The target is a pyridoxamine 5'-phosphate oxidase N-terminal domain-containing protein from the Terrabacteria group.

Target sequence: MLIPLSHQALLDGPYWAALTTVMPDGQPQTTPVWCNIEGDFVMVNTMRGFRKEKNMRANPRVTLLVYDPRNPFRNIEVRGEVVEMTETGAVEHNDRLAQLYLGNPAAHFFGDAIPAALAVKFQPVKVSIKPLHVRVEG

Starting minibinder: MKELTEKEIIELAKEAKKKGNLFAIQLILNKKLIDSDYKAIPFAGESDDFIILSFVAKDGGEPIAVEFPK

This is the structural model for those sequences.
């Protein structure tokens, strides 16, 4: 709803997204992530125990920026709030991201994005971000 | 097109990891991998104990993950 149709493809396509989370000392930390849109939410995936996962649990305020790398004047900034972090459906969501970003509709995150043997070490977490303010350019 | 061995990928990952944040690492790896059979993905993870970088074969095959302890 807050995400205009003109720029939805930047959030729902295979573009690198910059996700900023807040460290325990208040320092912003920015990392690359995969994202997509589900309903009115911007979705990201992470792993239990990653720094960004801990940051979002402690402080749900996030910013996500995506720009078209071939035309950076075309971009979208989402200032948002994490409203859900769940392991339920997180593997399936991570597989959908792998399919989108690798261009392979049969992809699995464990097996095609990272080695399948690592699945025993990592627990995916599906993160739902509610947009609070959206700014677009281009 | 250069075919890379796992050893060569591990060495590229070590050199790129020295360069700074995950965006810088990703950009450097994409430039170094442009003419090779691998690409790096932005699902590089960071915890308090490690950093992990993943490399995906462009024409299929098993991905390679490189883990760095902190």
């Amino acid at each position: 709803m807050l995400i205009p149709l003109s720029h939805q493809a930047l959030l729902d396509g295979p573009y690198w997204a910059a996700l900023t989370t807040v460290m325990p000392d208040g320092q912003p930390q920015t990392t690359p992530v995969w994202c997509n849109i589900e309903g009115d939410f911007v979705m990201v995936n992470t792993m239990r125990g990653f720094r960004k996962e801990k940051n979002m649990r402690a402080n749900p305020r996030v910013t996500l920026l995506v720009y078209d790398p071939r035309n950076p004047f075309r971009n979208i900034e989402v200032r948002g709030e994490v409203v859900e972090m769940t392991e339920t459906g997180a593997v399936e969501h991570n597989d959908r991201l792998a399919q989108l970003y690798l261009g392979n509709p049969a992809a699995h995150f464990f097996g095609d994005a990272i080695p399948a043997a690592l699945a025993v070490k990592f627990q995916p977490v599906k993160v739902s971000i509610k947009p609070l303010h959206v700014r677009v350019e281009g | 097109m250069k075919e890379l061995t796992e050893k060569e990928i591990i060495e590229l990952a070590k050199e790129a990891k020295k360069k700074g944040n995950l965006f810088a690492i990703q950009l450097i790896l994409n430039k170094k991998l442009i003419d090779s059979d691998y690409k790096a993905i932005p699902f590089a993870g960071e915890s308090d104990d490690f950093i992990i970088l993943s490399f995906v074969a462009k024409d299929g095959g098993e991905p390679i993950a490189v883990e760095f302890p902190k």

Nothing here was measured: every structure and every effect on binding is a computed prediction.

The first mutant of the binder is Leu22Met/Asn30Met/Glu62Asp. Leu22, in the second helix, rests against target Thr31 and Pro32, while Asn30 and Glu62 make little or no contact. Upon substitution, the complex is predicted to form less readily. Met30 reaches target Trp16, but Met22 finds no steady partner, suggesting that the new contact does not repay the lost leucine packing. The starting sequence remains the working design.

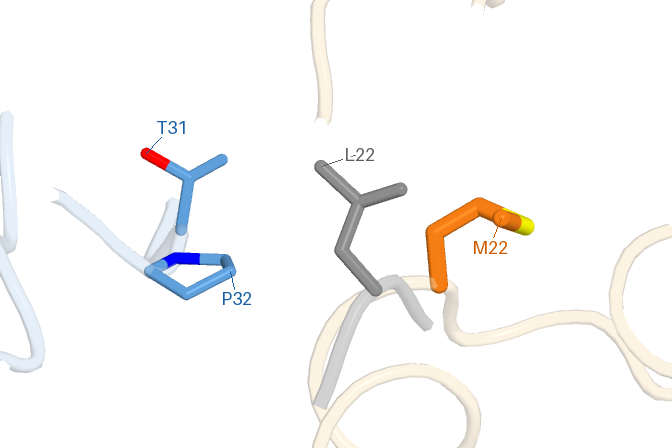
Leu22Met beside target Thr31 and Pro32, with the old side chain gray, the new one orange and target residues blue. Here and below, any dashes link polar atoms that lie close in one sampled model; the description keeps to bonds found in a majority of the models.

Asn30Ile/Ile41Val/Val56Tyr alters the free helix position and two strand residues: Ile41 touches target Trp34 and Ala113, and Val56 touches target Leu102 and Ala113. Predicted binding goes down sharply, and no reliable complex emerges. Tyrosine may be too large for the valine's place, though its effect cannot be separated from the others.

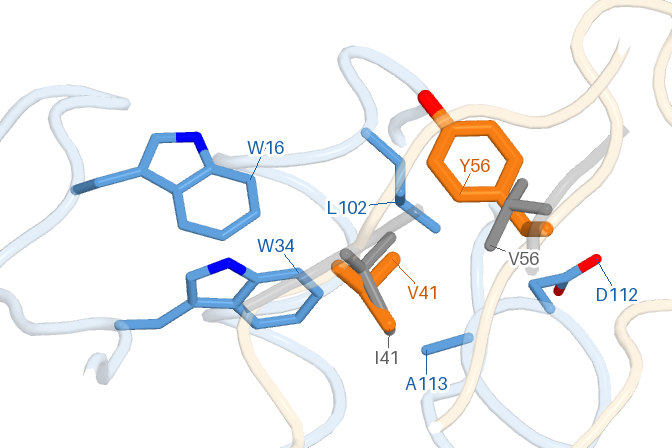
Ile41Val/Val56Tyr near target Trp34, Leu102 and Ala113.

Asn30Met/Ile41Leu/Pro42Met extends the changes to the loop after the first strand, where Pro42 lies against target Trp16 and Trp34. Modelled binding moves downward. Met42 meets target Trp34, Leu102 and Ala113, but Leu41 only grazes the surface, and binder Leu22 and Phe23 lose some packing. The branched isoleucine and rigid proline may together help seat the helix.

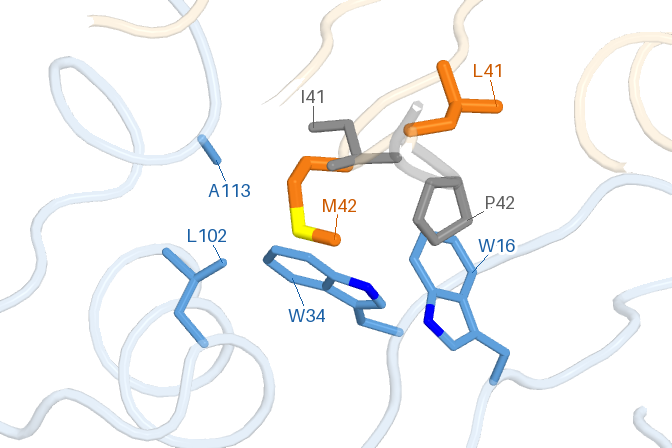
Ile41Leu/Pro42Met among target Trp16, Trp34, Leu102 and Ala113, with the old binder laid onto the new pose.

In Phe23Leu/Pro63Lys/Glu67Gln, the original Phe23 covers target Ala18 and Thr30 to Pro32, Pro63 nestles against the target loop from Gly111 to Pro115, and Glu67 brushes target Lys121. The combination makes for a far worse predicted binder, with no dependable placement. One plausible cause is that a long, charged lysine cannot reproduce the proline's compact fit.

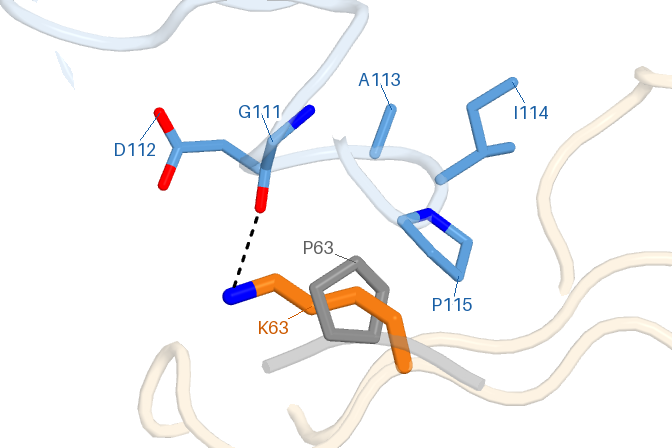
Pro63Lys at the target loop from Gly111 to Pro115.

Asn30Val/Ser54Gly/Ala65Thr pairs another change at position 30 with two in the strands. Ser54 hydrogen-bonds to the backbone of target Ala113 and touches Ile114, while Ala65 meets target Pro115. The complex is expected to form less readily. Thr65 reaches target Ile114 and Leu118, but Gly54 makes no lasting contact and the helix loses some packing. Removal of the serine hydroxyl probably contributes.

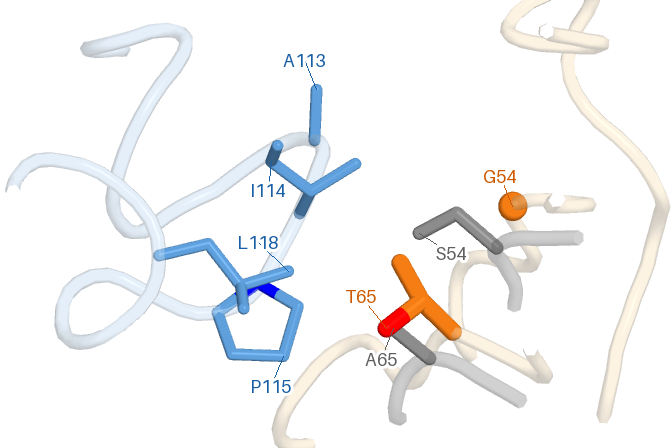
Ser54Gly/Ala65Thr with target Ala113, Ile114, Pro115 and Leu118.

Gln26His/Asn30Asp/Ala44Gly changes the helix and the loop. Gln26 leans on target Trp16, Asn30 has no steady partner, and Ala44 skims target Lys52. Computed binding goes up greatly, and this mutant becomes the working design. His26 spans target Trp16 and Pro32, Asp30 also meets that tryptophan, and the Gly44 backbone hydrogen-bonds to target Lys52. The flat histidine ring may suit these cyclic side chains, and glycine may let the loop approach more closely, but the credit belongs to the set.

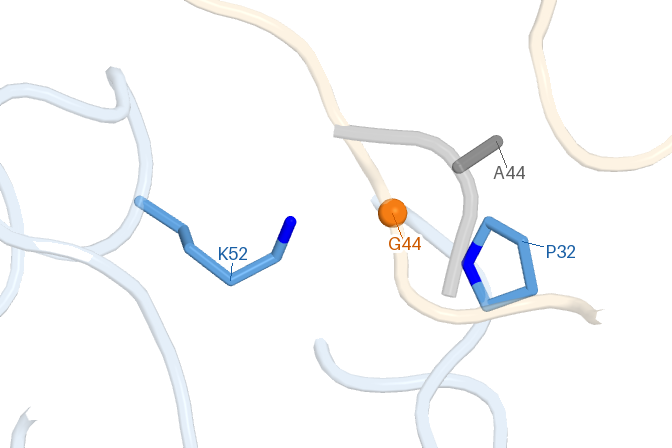
Ala44Gly beside target Pro32 and Lys52.

Phe43Leu/Phe50Val/Glu62Asp removes two aromatic rings and shortens the peripheral Glu62. Binder Phe43 touches target Phe50, Phe109 and Ile114, and the binder's own Phe50 lies against target Phe50 and Phe122. Relative to the working design, predicted binding moves downward. Leu43 retains only target Phe109, and Val50 loses contact. The smaller side chains seem unable to span this aromatic surface.

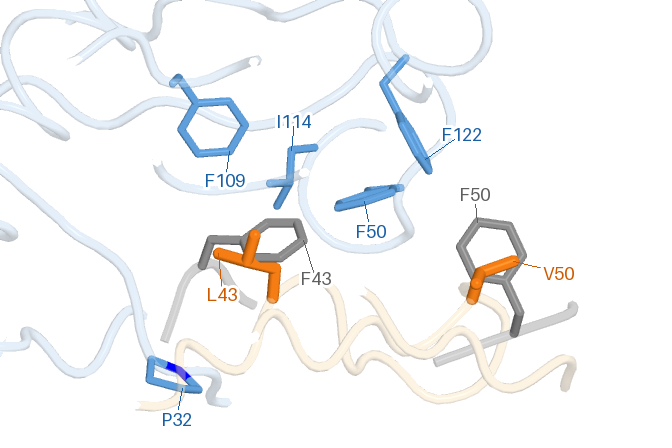
Phe43Leu/Phe50Val facing target Phe50, Phe109, Ile114 and Phe122.

Gly44Ile/Glu46Met/Ile64Leu replaces two loop residues whose backbones bond to target Lys52 and Arg51, respectively, and a strand residue that grazes target Pro115. It makes for a much worse binder in the model. Met46 preserves its backbone bond, but Ile44 trades its own for packing against target Pro32, from which binder Pro42 withdraws. A bulky side chain at position 44 probably displaces the loop.

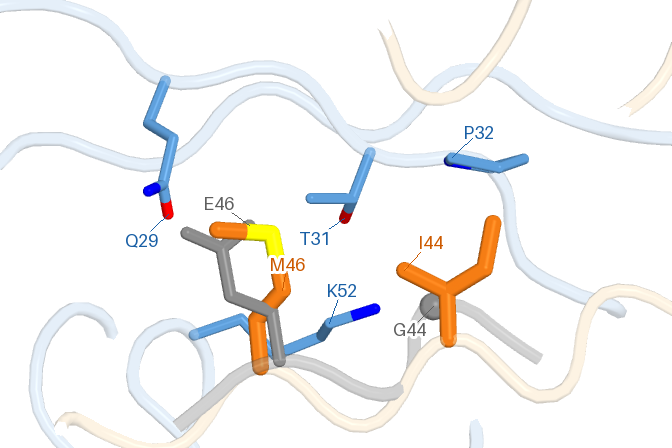
Gly44Ile/Glu46Met near target Gln29, Thr31, Pro32 and Lys52.

Ile41Val/Pro42Met/Ser54Ile changes the pair lying against target Trp34 and the serine bonded to target Ala113. The complex is predicted to form far less readily, and its geometry is too uncertain to assign contacts. Isoleucine cannot supply the serine's hydrogen bond, and methionine lacks the proline's rigidity, so either could contribute.

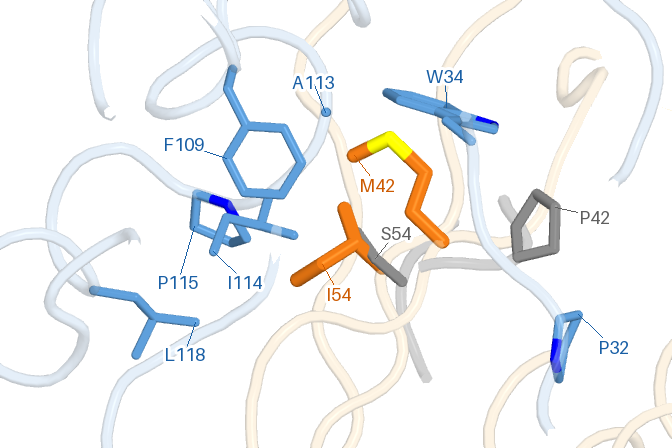
Pro42Met/Ser54Ile laid onto the earlier design's pose, near target Pro32, Trp34, Ala113 and Ile114.

In Lys17Ala/Phe23Leu/Gly45Met, Lys17 of the first helix has no steady target contact, Phe23 touches target Ala18, Thr31 and Pro32, and Gly45 just reaches target Phe50. Predicted binding goes up, and all three substitutions enter the working design. Leu23 settles against target Trp16 and Thr30, and Met45 against target Phe50 and Ile114. Binder Asp30 now hydrogen-bonds to target Trp16, while binder Phe43 shifts toward target Trp34 and Asn45. Methionine appears to take over the hydrophobic patch that Phe43 leaves, although no substitution is tested alone. Leucine at position 23 is evidently acceptable here, which casts further suspicion on its earlier companion, Pro63Lys.

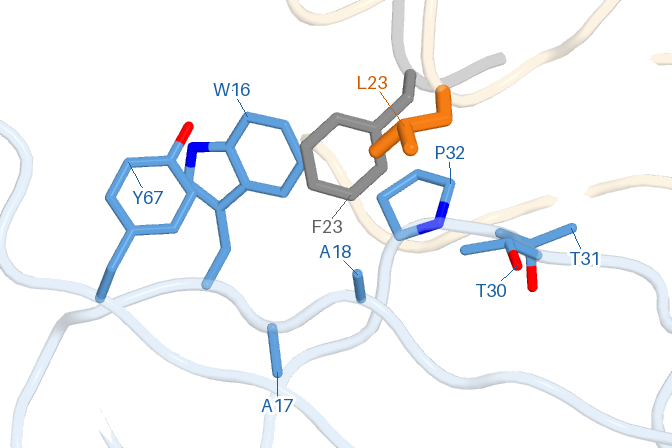
Phe23Leu among target Trp16, Ala18, Thr30, Thr31 and Pro32.

Phe43Tyr/Ser47Thr/Ile52Leu acts on the loop and second strand. Phe43 now sits among target Trp34, Asn45, Thr46, Met47, Asn94 and Phe109; Ser47 skims the target loop around Phe50; and Ile52 touches target Phe122. Modelled binding moves neither up nor down appreciably, so the working design is kept. Tyr43 hydrogen-bonds to target Asn45 and Asn94, Thr47 meets target Phe50, and Leu52 holds target Phe122. The cost of burying a hydroxyl, or the loss of the bond from binder Asp30 to target Trp16, may cancel the gains.

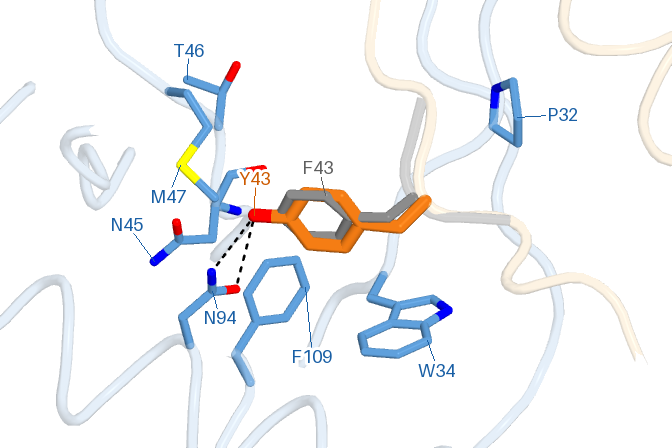
Phe43Tyr surrounded by target Trp34, Asn45, Met47, Asn94 and Phe109.

Lys39Trp/Phe43Tyr/Val56Arg combines the same tyrosine with changes at Lys39, which grazes target Tyr101 and Leu102, and Val56, which rests on target Ala113. The result is a far worse predicted binder with no trustworthy pose. Since tyrosine was tolerated before, the other substitutions are likelier causes. Arginine, in particular, brings bulk and charge to a small nonpolar contact.

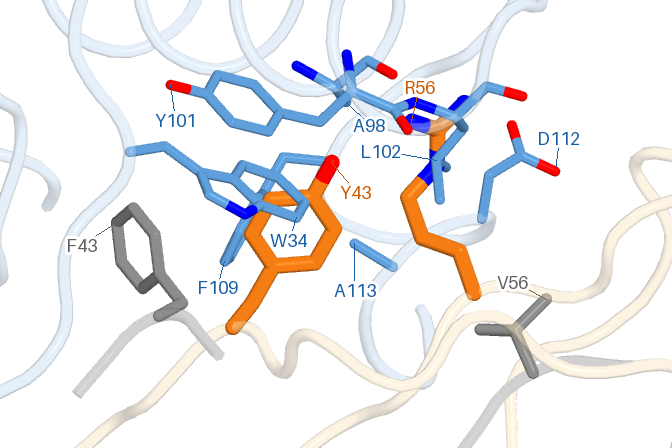
Phe43Tyr/Val56Arg laid onto the earlier design's pose, near target Trp34, Leu102, Phe109 and Ala113.

Pro42Ile/Glu46Met/Ile52Glu replaces the proline against target Trp16, Pro32 and Trp34, the glutamate whose backbone pairs with target Arg51, and the isoleucine on target Phe122. Upon these changes, the complex is computed to form much less readily, and no clear arrangement is found. A carboxylate should be a poor partner for the phenylalanine ring, and losing the proline may add to the cost.

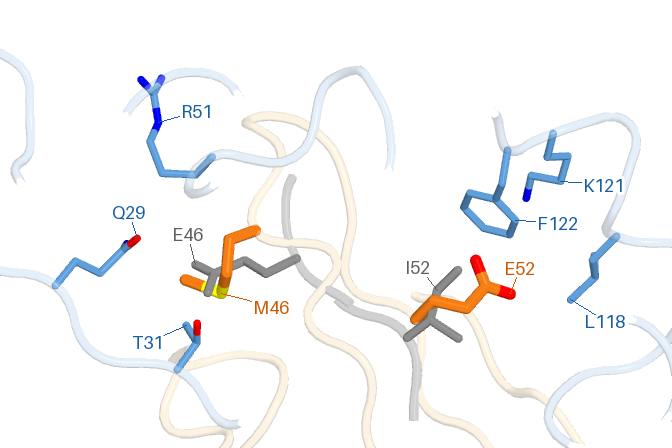
Glu46Met/Ile52Glu with target Gln29, Arg51, Lys121 and Phe122.

Leu23Phe/Lys39Leu/Ser47Gly restores phenylalanine where Leu23 touches target Trp16 and Thr30, and changes two residues at the fringe of the interface. Expected binding goes down steeply, leaving the binder's position unresolved. The contacts do not readily explain this, since earlier designs accommodated Phe23.

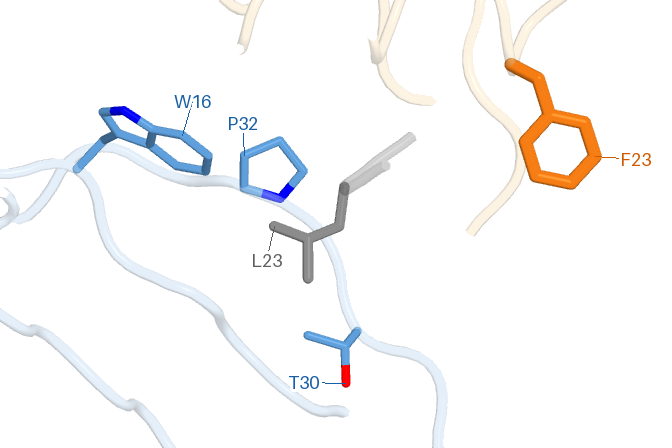
Leu23Phe laid onto the earlier design's pose, beside target Trp16, Thr30 and Pro32.

Leu23Tyr/Lys39Tyr/Pro42Leu enlarges two residues that touch target Trp16 and places a ring near target Tyr101. Per the model, binding moves far downward, without a credible complex to inspect. Crowding around the tryptophan is possible, as is a loss of the loop shape set by proline.

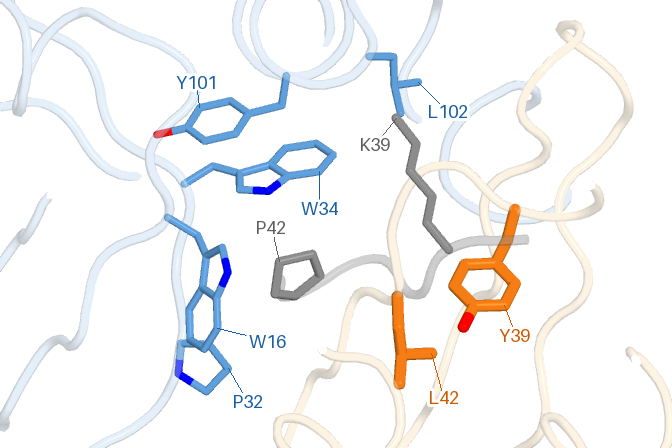
Lys39Tyr/Pro42Leu laid onto the earlier design's pose, near target Trp16, Trp34, Tyr101 and Leu102.

Lys39Tyr/Ser54Phe/Ala65Val repeats the tyrosine at position 39 and enlarges two small residues facing target Ala113 to Pro115. It makes for a much worse predicted binder, which cannot be placed with confidence. Phenylalanine removes the serine's hydrogen bond, and the added bulk may hold the strands away from the target loop.

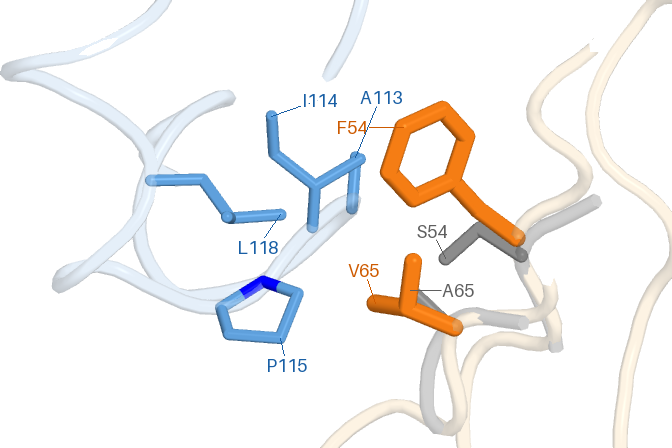
Ser54Phe/Ala65Val against target Ala113, Ile114, Pro115 and Leu118.

The best design overall carries Lys17Ala/Phe23Leu/Gln26His/Asn30Asp/Ala44Gly/Gly45Met. It is predicted to bind far better than the starting design, and its interface is modelled with confidence.

Final sequence: MKELTEKEIIELAKEAAKKGNLLAIHLILDKKLIDSDYKAIPFGMESDDFIILSFVAKDGGEPIAVEFPK

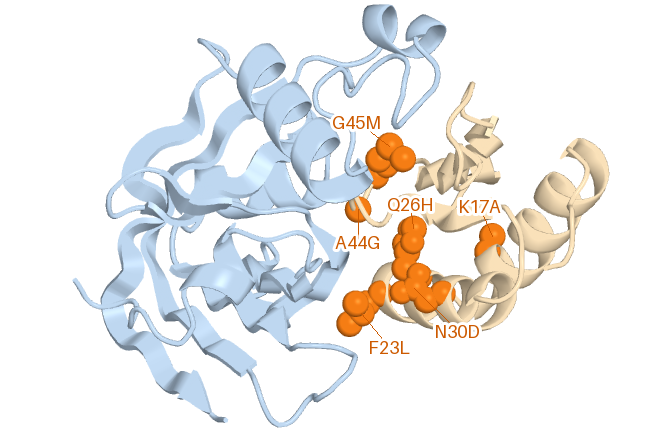
The final complex, with the target pale blue, the binder pale orange and the side chains that differ from the start as orange spheres.

The predictions favor a binder that engages this target through a helix, a loop and a strand surface, although each preference is inferred from substitutions made in groups. On the helix, Leu22, Leu23, His26 and Leu27 cover the patch around target Trp16 and Pro32, and Asp30 offers the tryptophan a hydrogen bond.

In the binder's loop, the favored pattern is a rigid Pro42, an aromatic ring at position 43, a glycine at 44 whose backbone bonds to target Pro32 and Lys52, and a hydrophobic Met45 against target Phe50 and Ile114. The Glu46 backbone pairs with target Arg51, and Asp48, never varied, forms salt bridges with target Arg51 and Lys54.

Along the strands, the predictions favor Ile41 against target Trp34, and Phe50 with isoleucine or leucine at position 52 against target Phe122. The target loop from Gly111 to Pro115 is best met by compact residues: the hydrogen-bonding Ser54, with Val56, Pro63 and Ala65. The changes to avoid in the binder are replacement of either interface proline, bulk at positions 44, 54 or 56, charge at 52 or 56, and removal of the aromatic rings at 43 and 50, all of which accompany weaker predicted binding.